# Side-chain recognition between a minibinder and a Microbulbifer tail protein

The target is a tail protein from Microbulbifer.

Target sequence: MAGRKLQAIFSHLRSANLVADTKIESFMDDVKVEACSKDLGNGIRVSRVEYRAEIIIEEFIGDSAFVFALVTTWLMEHDSERHHDRVAEPTIEVTPVDKKSVDIEISIPFFESVDLVPDDNGPINYLGENWAVAVVPIDEPNQVAVGDNKDLPTDAPYPNAN

Starting binder sequence: SKILKPGEVFVSLIIRKGDEEKTFGFLVPQKEEITVEELMQIVLKKAKKRKFLKKGETYDLEFFFYQNDKLVGKKPIKNITVN

The predicted pose of the binder on its target:
């Protein structure tokens, strides 16, 4: 199932060590799936998924503006298409817990596509072909920093797997 | 009970009551191995905390567990009354 954008931003926020691991959690709400069929050249888009990502940070001590900046800079860098797709902006609710700490609830609408790529051993049979779901790289792009697959650099420690 | 490796588990929960159906997704990172049953209980607790499941009401539930973009478990529960 989709939720890759939620996974990525949640991991980003957790890496900032804002609160203990037990004090930050996430879920998706209002999940809608729309079937489609769009030729992508190297694959086919078979569905769009929209959902509202909810991220709850409890008993945060510090400047809430730092959390807002983490969210907005991530969205600008990693979900730049949201403005083109007219996806609503995040909403952020800050609730005092005591004199030192607040609860922060972040609500982010996301759109994600489910794309298929040709794969002779793929588990999906569609239109007389075998396909696999296109996968996100195991780590963020910064782990594959030596070049892109189009250039296939001879010195790269991670050659193109295609 | 099936044991899941450490890492991030995505849990899709379908909640059915009468003619209504809602789907929620929970991202549950795990530092250690966890059984599907233990993870289901964690998600149930989260759903109750967020009032997706209301005390005294009866639902049909269906859990789908995904790890590394693969379905690793499925748990239907019929006629569960919360608390």
């Amino acid at each position: 199932m989709a939720g890759r954008k939620l996974q990525a931003i949640f991991s980003h926020l957790r890496s900032a060590n804002l609160v203990a691991d037990t004090k930050i959690e996430s879920f998706m709400d209002d999940v809608k799936v729309e079937a489609c069929s769009k030729d992508l050249g190297n694959g086919i888009r078979v569905s769009r998924v929209e959902y509202r990502a909810e991220i709850i940070i409890e008993e945060f001590i510090g400047d809430s503006a730092f959390v807002f900046a983490l969210v907005t800079t991530w969205l600008m860098e990693h979900d730049s298409e949201r403005h083109h797709d007219r996806v609503a902006e995040p909403t952020i609710e800050v609730t005092p817990v005591d004199k030192k700490s607040v609860d922060i609830e972040i609500s982010i609408p996301f759109f994600e596509s489910v794309d298929l790529v040709p794969d002779d051993n793929g588990p999906i049979n569609y239109l007389g072909e075998n396909w696999a779901v296109a996968v996100v790289p195991i780590d963020e792009p910064n782990q594959v920093a030596v070049g892109d697959n189009k250039d296939l650099p001879t010195d790269a420690p991670y050659p193109n797997a295609n | 009970s099936k044991i899941l490796k450490p890492g991030e588990v995505f849990v899709s929960l379908i909640i059915r009551k009468g003619d209504e159906e809602k789907t929620f997704g929970f991202l549950v990172p795990q530092k250690e191995e966890i059984t599907v049953e233990e993870l289901m209980q964690i998600v149930l607790k989260k759903a109750k905390k967020r009032k997706f499941l209301k005390k005294g009401e009866t639902y049909d539930l269906e859990f789908f567990f995904y790890q590394n973009d693969k379905l690793v478990g499925k748990k239907p529960i019929k006629n569960i009354t919360v608390n």

All structures and binding outcomes described here come from computation, not from experiment.

## The aromatic contacts and the paired strand

The first binder mutant combines Phe10Tyr, Phe52Leu and Asp69Glu, and comes out behind the starting design in the prediction. Originally, binder Phe10 on strand 1 rests against target Met1 and Met28. In the binder's loops, Phe52 meets target Phe27 and Asp69 grazes target Arg4. The mutant cannot be placed reliably on the target. An added hydroxyl or a lost ring may disturb these nonpolar contacts, but the effects cannot be separated.

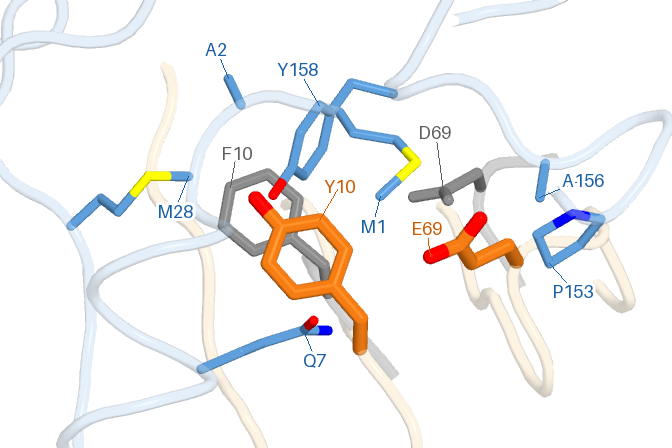
Phe10Tyr and Asp69Glu, with old side chains gray, new ones orange, and target residues including Met1, Gln7 and Met28 blue. The close-ups each come from a single predicted structure, whose polar contacts are dashed; the text goes by what most predictions agree on, which may be fewer bonds.

Thr23Tyr, Phe24Glu and Arg50Val together also fall behind in the prediction, leaving the starting sequence as the working design. On binder strand 2, Thr23 touches target Val31 and Phe24 touches target Asp29. The binder's helical Arg50 forms a salt bridge with target Glu25 and lies against target Phe27 and Ile56. A glutamate near target Asp29 could be repelled, though the mutant gives no dependable model to check this.

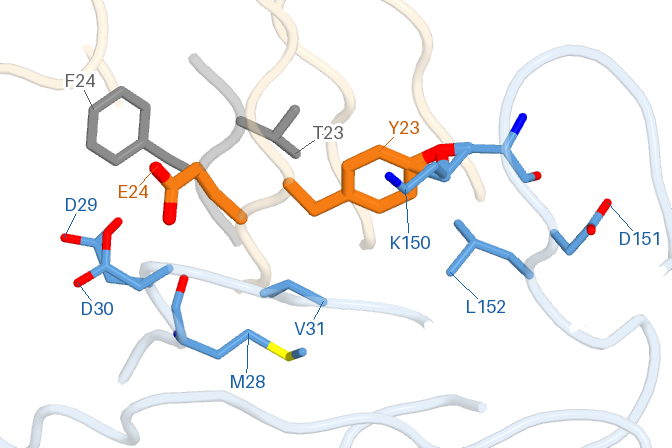
Thr23Tyr and Phe24Glu near target Met28, Asp29, Asp30 and Val31.

Leu27Met comes out far ahead in the prediction and enters the working design. Both residues make a backbone hydrogen bond from strand 2 to target Ser26 and contact Gln7 and Phe10 on a target helix. Methionine adds packing against target Leu6 and Ser26, suggesting that its longer, flexible chain better fills the space between helix and strand. Binder Phe10 also gains contact with target Gln7, and binder Phe52 with target Asp29.

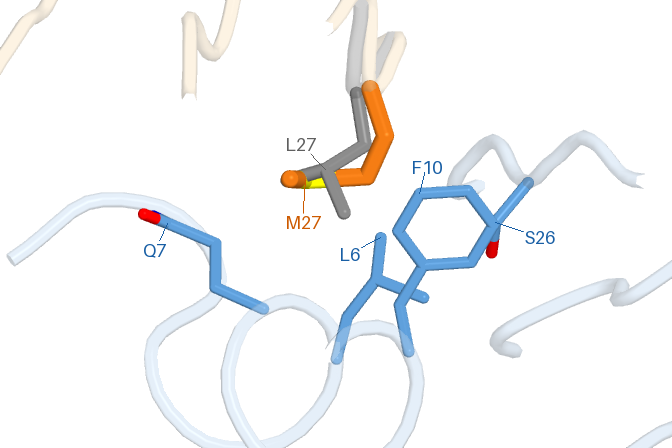
Leu27Met among target Leu6, Gln7, Phe10 and Ser26, with the old binder superimposed on the new pose.

## The charged flanks

With Glu8Tyr, on strand 1, the binder comes out far behind in the prediction. Glu8 forms a salt bridge with target Arg14, and the mutant has no trustworthy bound arrangement. The charge pair may help position this particular design, although that need not hold in other sequence backgrounds.

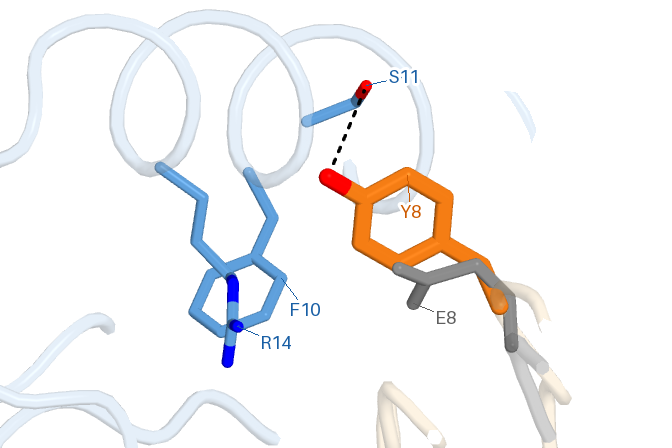
Glu8Tyr beside target Phe10, Ser11 and Arg14.

The prediction puts the loop mutation Lys31Asn behind the working design. Lys31 lies against target Asp21 and pairs with its charge, whereas the shorter, neutral asparagine finds no lasting partner. Binder Met27 also loses its packing against target Ser26. A new contact between binder Phe10 and target Met1 apparently does not compensate.

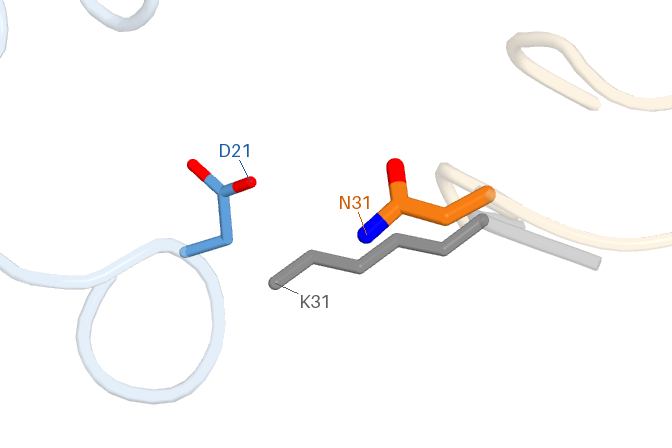
Lys31Asn beside target Asp21.

Arg50His comes out about level in the prediction and is not kept. Histidine replaces the salt bridge to target Glu25 with a hydrogen bond and stays against target Phe27. Its contact with target Ile56 disappears, as does that of binder Phe52 with target Asp29. A full positive charge seems dispensable here.

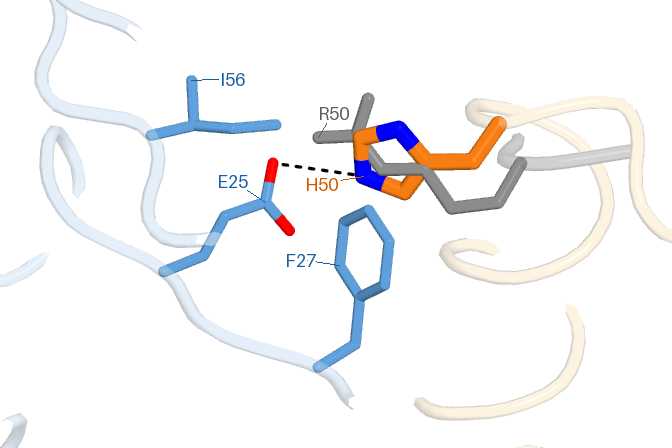
Arg50His with target Glu25, Phe27 and Ile56.

## Around target Met28

The mutant carrying Gly25Pro, Lys31Leu and Lys74Tyr lands far behind in the prediction, with no credible placement. Binder Gly25 shares a backbone hydrogen bond with target Met28, and proline, lacking an amide hydrogen, is poorly suited to such strand pairing. Leu31 also cannot keep the salt bridge to target Asp21, while Lys74, on binder strand 4, has no persistent contact to lose. Proline is a plausible cause but is not tested alone.

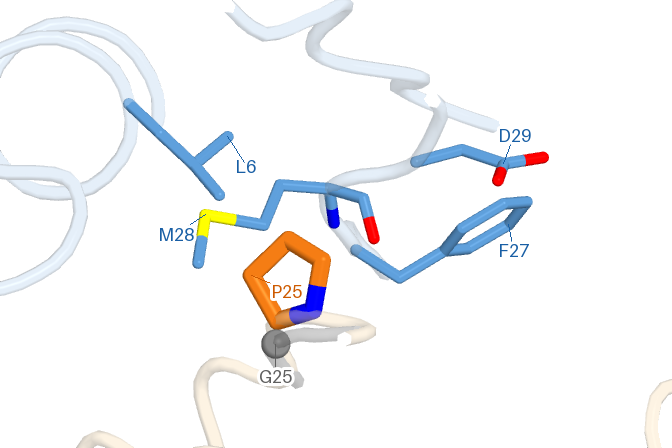
Gly25Pro near target Leu6, Phe27, Met28 and Asp29, with the mutant superimposed on the earlier pose.

Phe24Val comes out ahead in the prediction and joins Met27 in the working design. The ring lies against target Asp29, whereas valine only brushes target Met28 and Asp29. Meanwhile, binder Lys22 gains a salt bridge to that aspartate. The benefit may come from this charge pair and from valine's preference for strands.

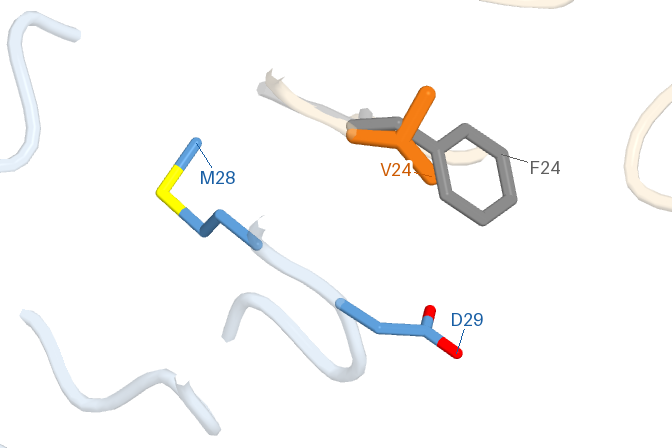
Phe24Val beside target Met28 and Asp29.

Phe10Leu leaves the binder behind in the prediction. Phenylalanine now spans target Ala2, Leu6, Gln7 and Met28, but the smaller leucine reaches only Met28. Binder Thr23 and Met27 lose packing against target Val31 and Ser26, respectively. Binder Lys49 switches from target Glu25 to Glu58, which binder Arg50 also engages, and binder Glu8 meets target Gln7. In this background, those gains seem insufficient to replace the lost packing.

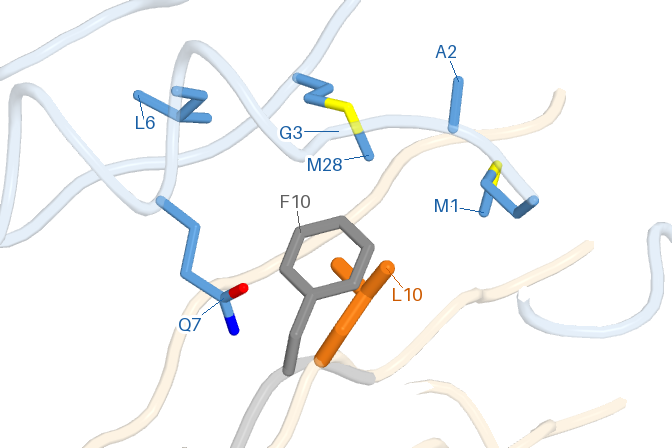
Phe10Leu among target Met1, Ala2, Gly3, Leu6, Gln7 and Met28.

Combining Val24Ile, Met27Leu and Leu39Met likewise comes out behind in the prediction. Ile24 reaches target Phe27 and Asp29, and the binder's helical position 39 stays out of regular contact. Leu27 gives up packing against target Leu6 and Ser26, a likely cost given the earlier single mutation. Elsewhere, binder Glu8 and Lys22 gain polar links to target Gln7 and Asp30, and binder Phe10 trades target Gln7 for Met1. Binder Thr23 and Lys49 release target Val31 and Glu25.

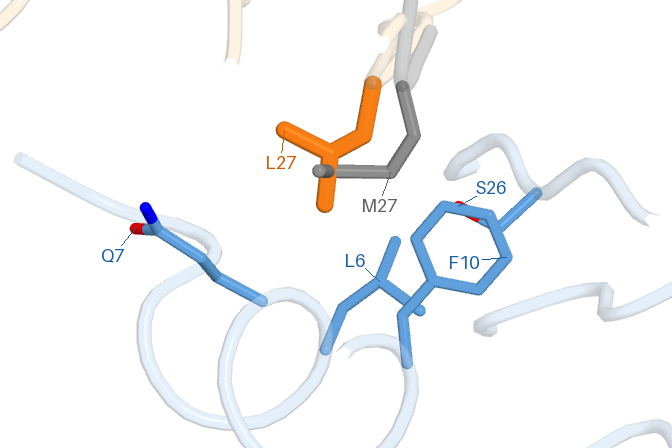
Met27Leu among target Leu6, Gln7, Phe10 and Ser26.

Phe10Val, Val24Glu and Met27Ser together fall far behind in the prediction, and the bound geometry is uncertain. Both side chains that reach target Leu6 and Gln7 shrink, and a negative charge appears near target Asp29. Lost nonpolar surface and repulsion could each contribute.

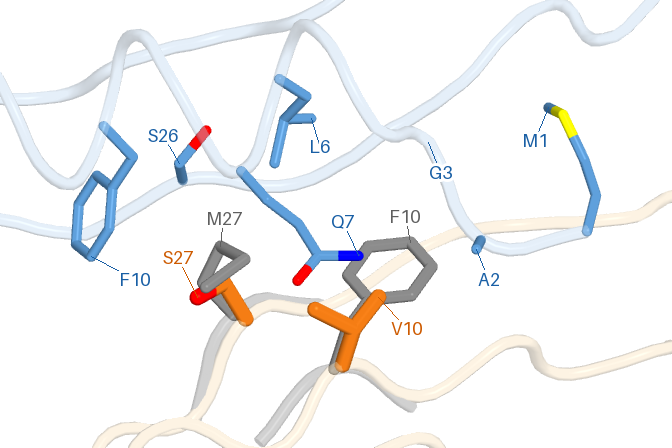
Met27Ser and Phe10Val near target Leu6, Gln7, Phe10 and Ser26, with the mutant superimposed on the earlier pose.

## The binder helix and the interface margins

Arg50Phe finishes roughly even in the prediction, so arginine stays. The ring gives up the salt bridge but lies against target Glu25, Phe27 and Ile56. Arginine, histidine and phenylalanine all cover target Phe27, which suggests that this coverage matters more than charge.

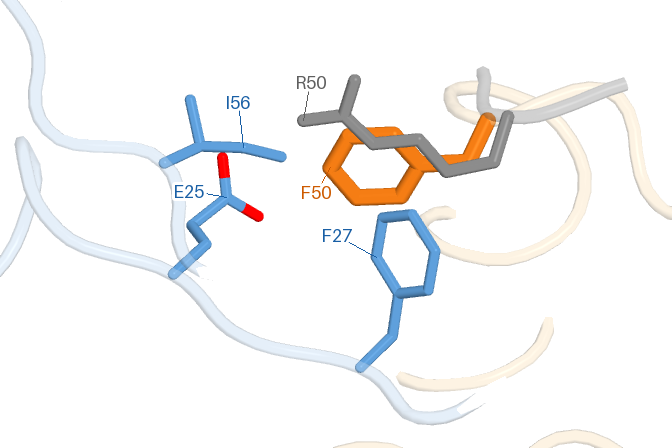
Arg50Phe with target Glu25, Phe27 and Ile56.

Glu21Leu, on strand 2, also comes out about level in the prediction and is not adopted. Neither side chain engages the target consistently, which fits the lack of effect.

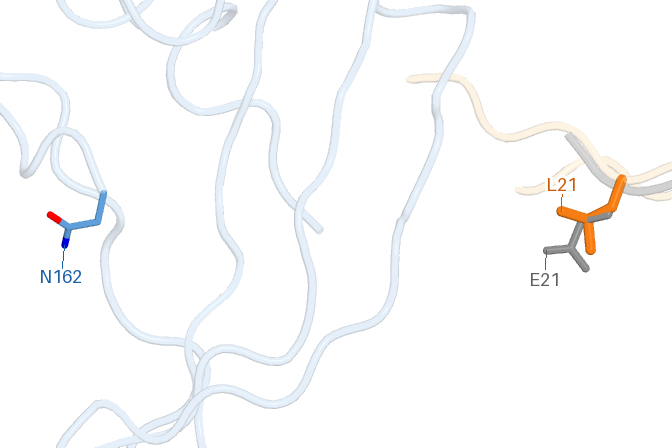
Glu21Leu with target Asn162.

The mutant with Glu8Tyr, Phe10Leu and Asp69Gln comes out ahead in the prediction and becomes the working design. The binder shifts on the target. Tyr8 exchanges the salt bridge to target Arg14 for a hydrogen bond and spreads across target Gln7, Phe10, Ser11, Arg14 and Glu140. Leu10 again retains only target Met28. Position 69 trades a salt bridge with target Arg4 for a hydrogen bond to the backbone of target Val136. As with Phe10Leu alone, binder Lys49 leaves target Glu25 and joins binder Arg50 at target Glu58, while binder Thr23 and Met27 lose some packing.

Glu8Tyr and Phe10Leu each fall behind singly, so their value appears to depend on context. The smaller leucine may allow a shift that accommodates tyrosine. However, Gln69 is never tested alone, and the single Glu8Tyr mutant lacks Val24, so no one mutation earns the credit.

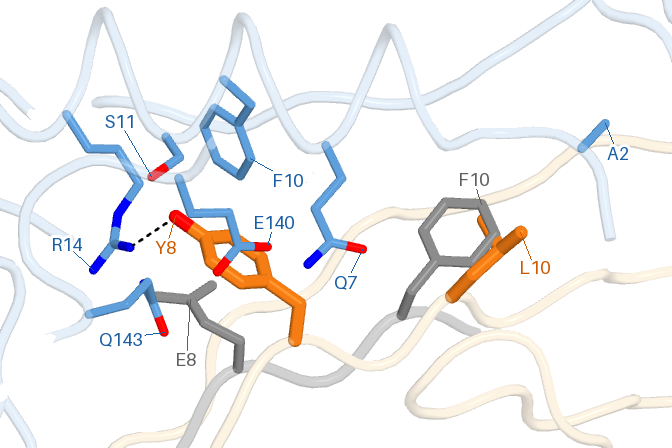
Glu8Tyr and Phe10Leu near target Gln7, Phe10, Ser11, Arg14 and Glu140.

Leu10Phe, Lys46Phe and Phe52Tyr put the binder far behind in the prediction, without a reliable complex. The helical Lys46 can no longer supply its salt bridge to target Glu25, and position 52 acquires a hydroxyl where its ring meets target Phe27 and Asp29. Restoring binder Phe10 might also crowd the shifted arrangement, but the contacts cannot distinguish these explanations.

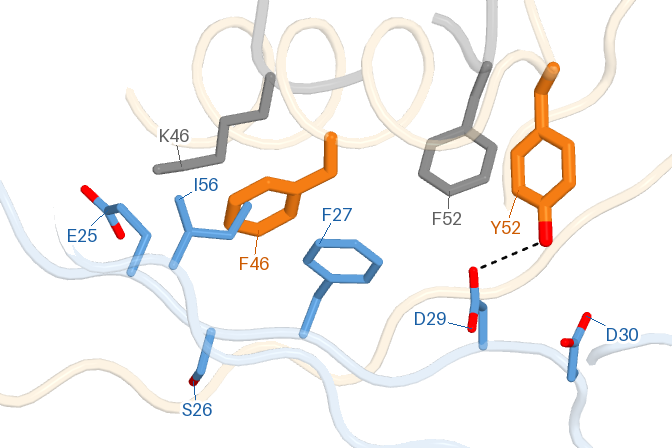
Phe52Tyr and Lys46Phe near target Glu25, Phe27, Asp29 and Ile56.

## The interface as a whole

The best design carries Glu8Tyr, Phe10Leu, Phe24Val, Leu27Met and Asp69Gln, and comes out far ahead of the starting binder in the prediction.

Final binder sequence: SKILKPGYVLVSLIIRKGDEEKTVGFMVPQKEEITVEELMQIVLKKAKKRKFLKKGETYDLEFFFYQNQKLVGKKPIKNITVN

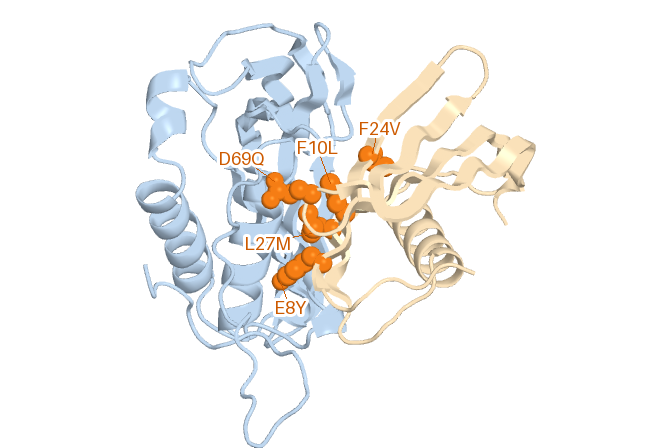
The final complex, with the target pale blue, the binder pale orange, and side chains that differ from the start as orange spheres.

The predictions favor a binder strand paired through Gly25 and Met27 with target Met28 and Ser26, with methionine reaching the target helix and a compact valine at position 24. Binder Phe26, Phe52 and a large side chain at position 50 cover target Phe27. Around this center, binder Lys22, Lys31, Lys46 and Lys49 complement target Asp29, Asp21, Glu25 and Glu58, respectively. Binder Tyr8, Leu10 and Gln69 are favored as a set.

The predictions disfavor shortening binder Met27, removing the charge at position 31, or introducing Tyr8 or Leu10 alone. More tentatively, since the evidence comes from combined mutations, they argue against proline in the paired strand, an acid at position 24, and replacing binder Lys46 or Phe52.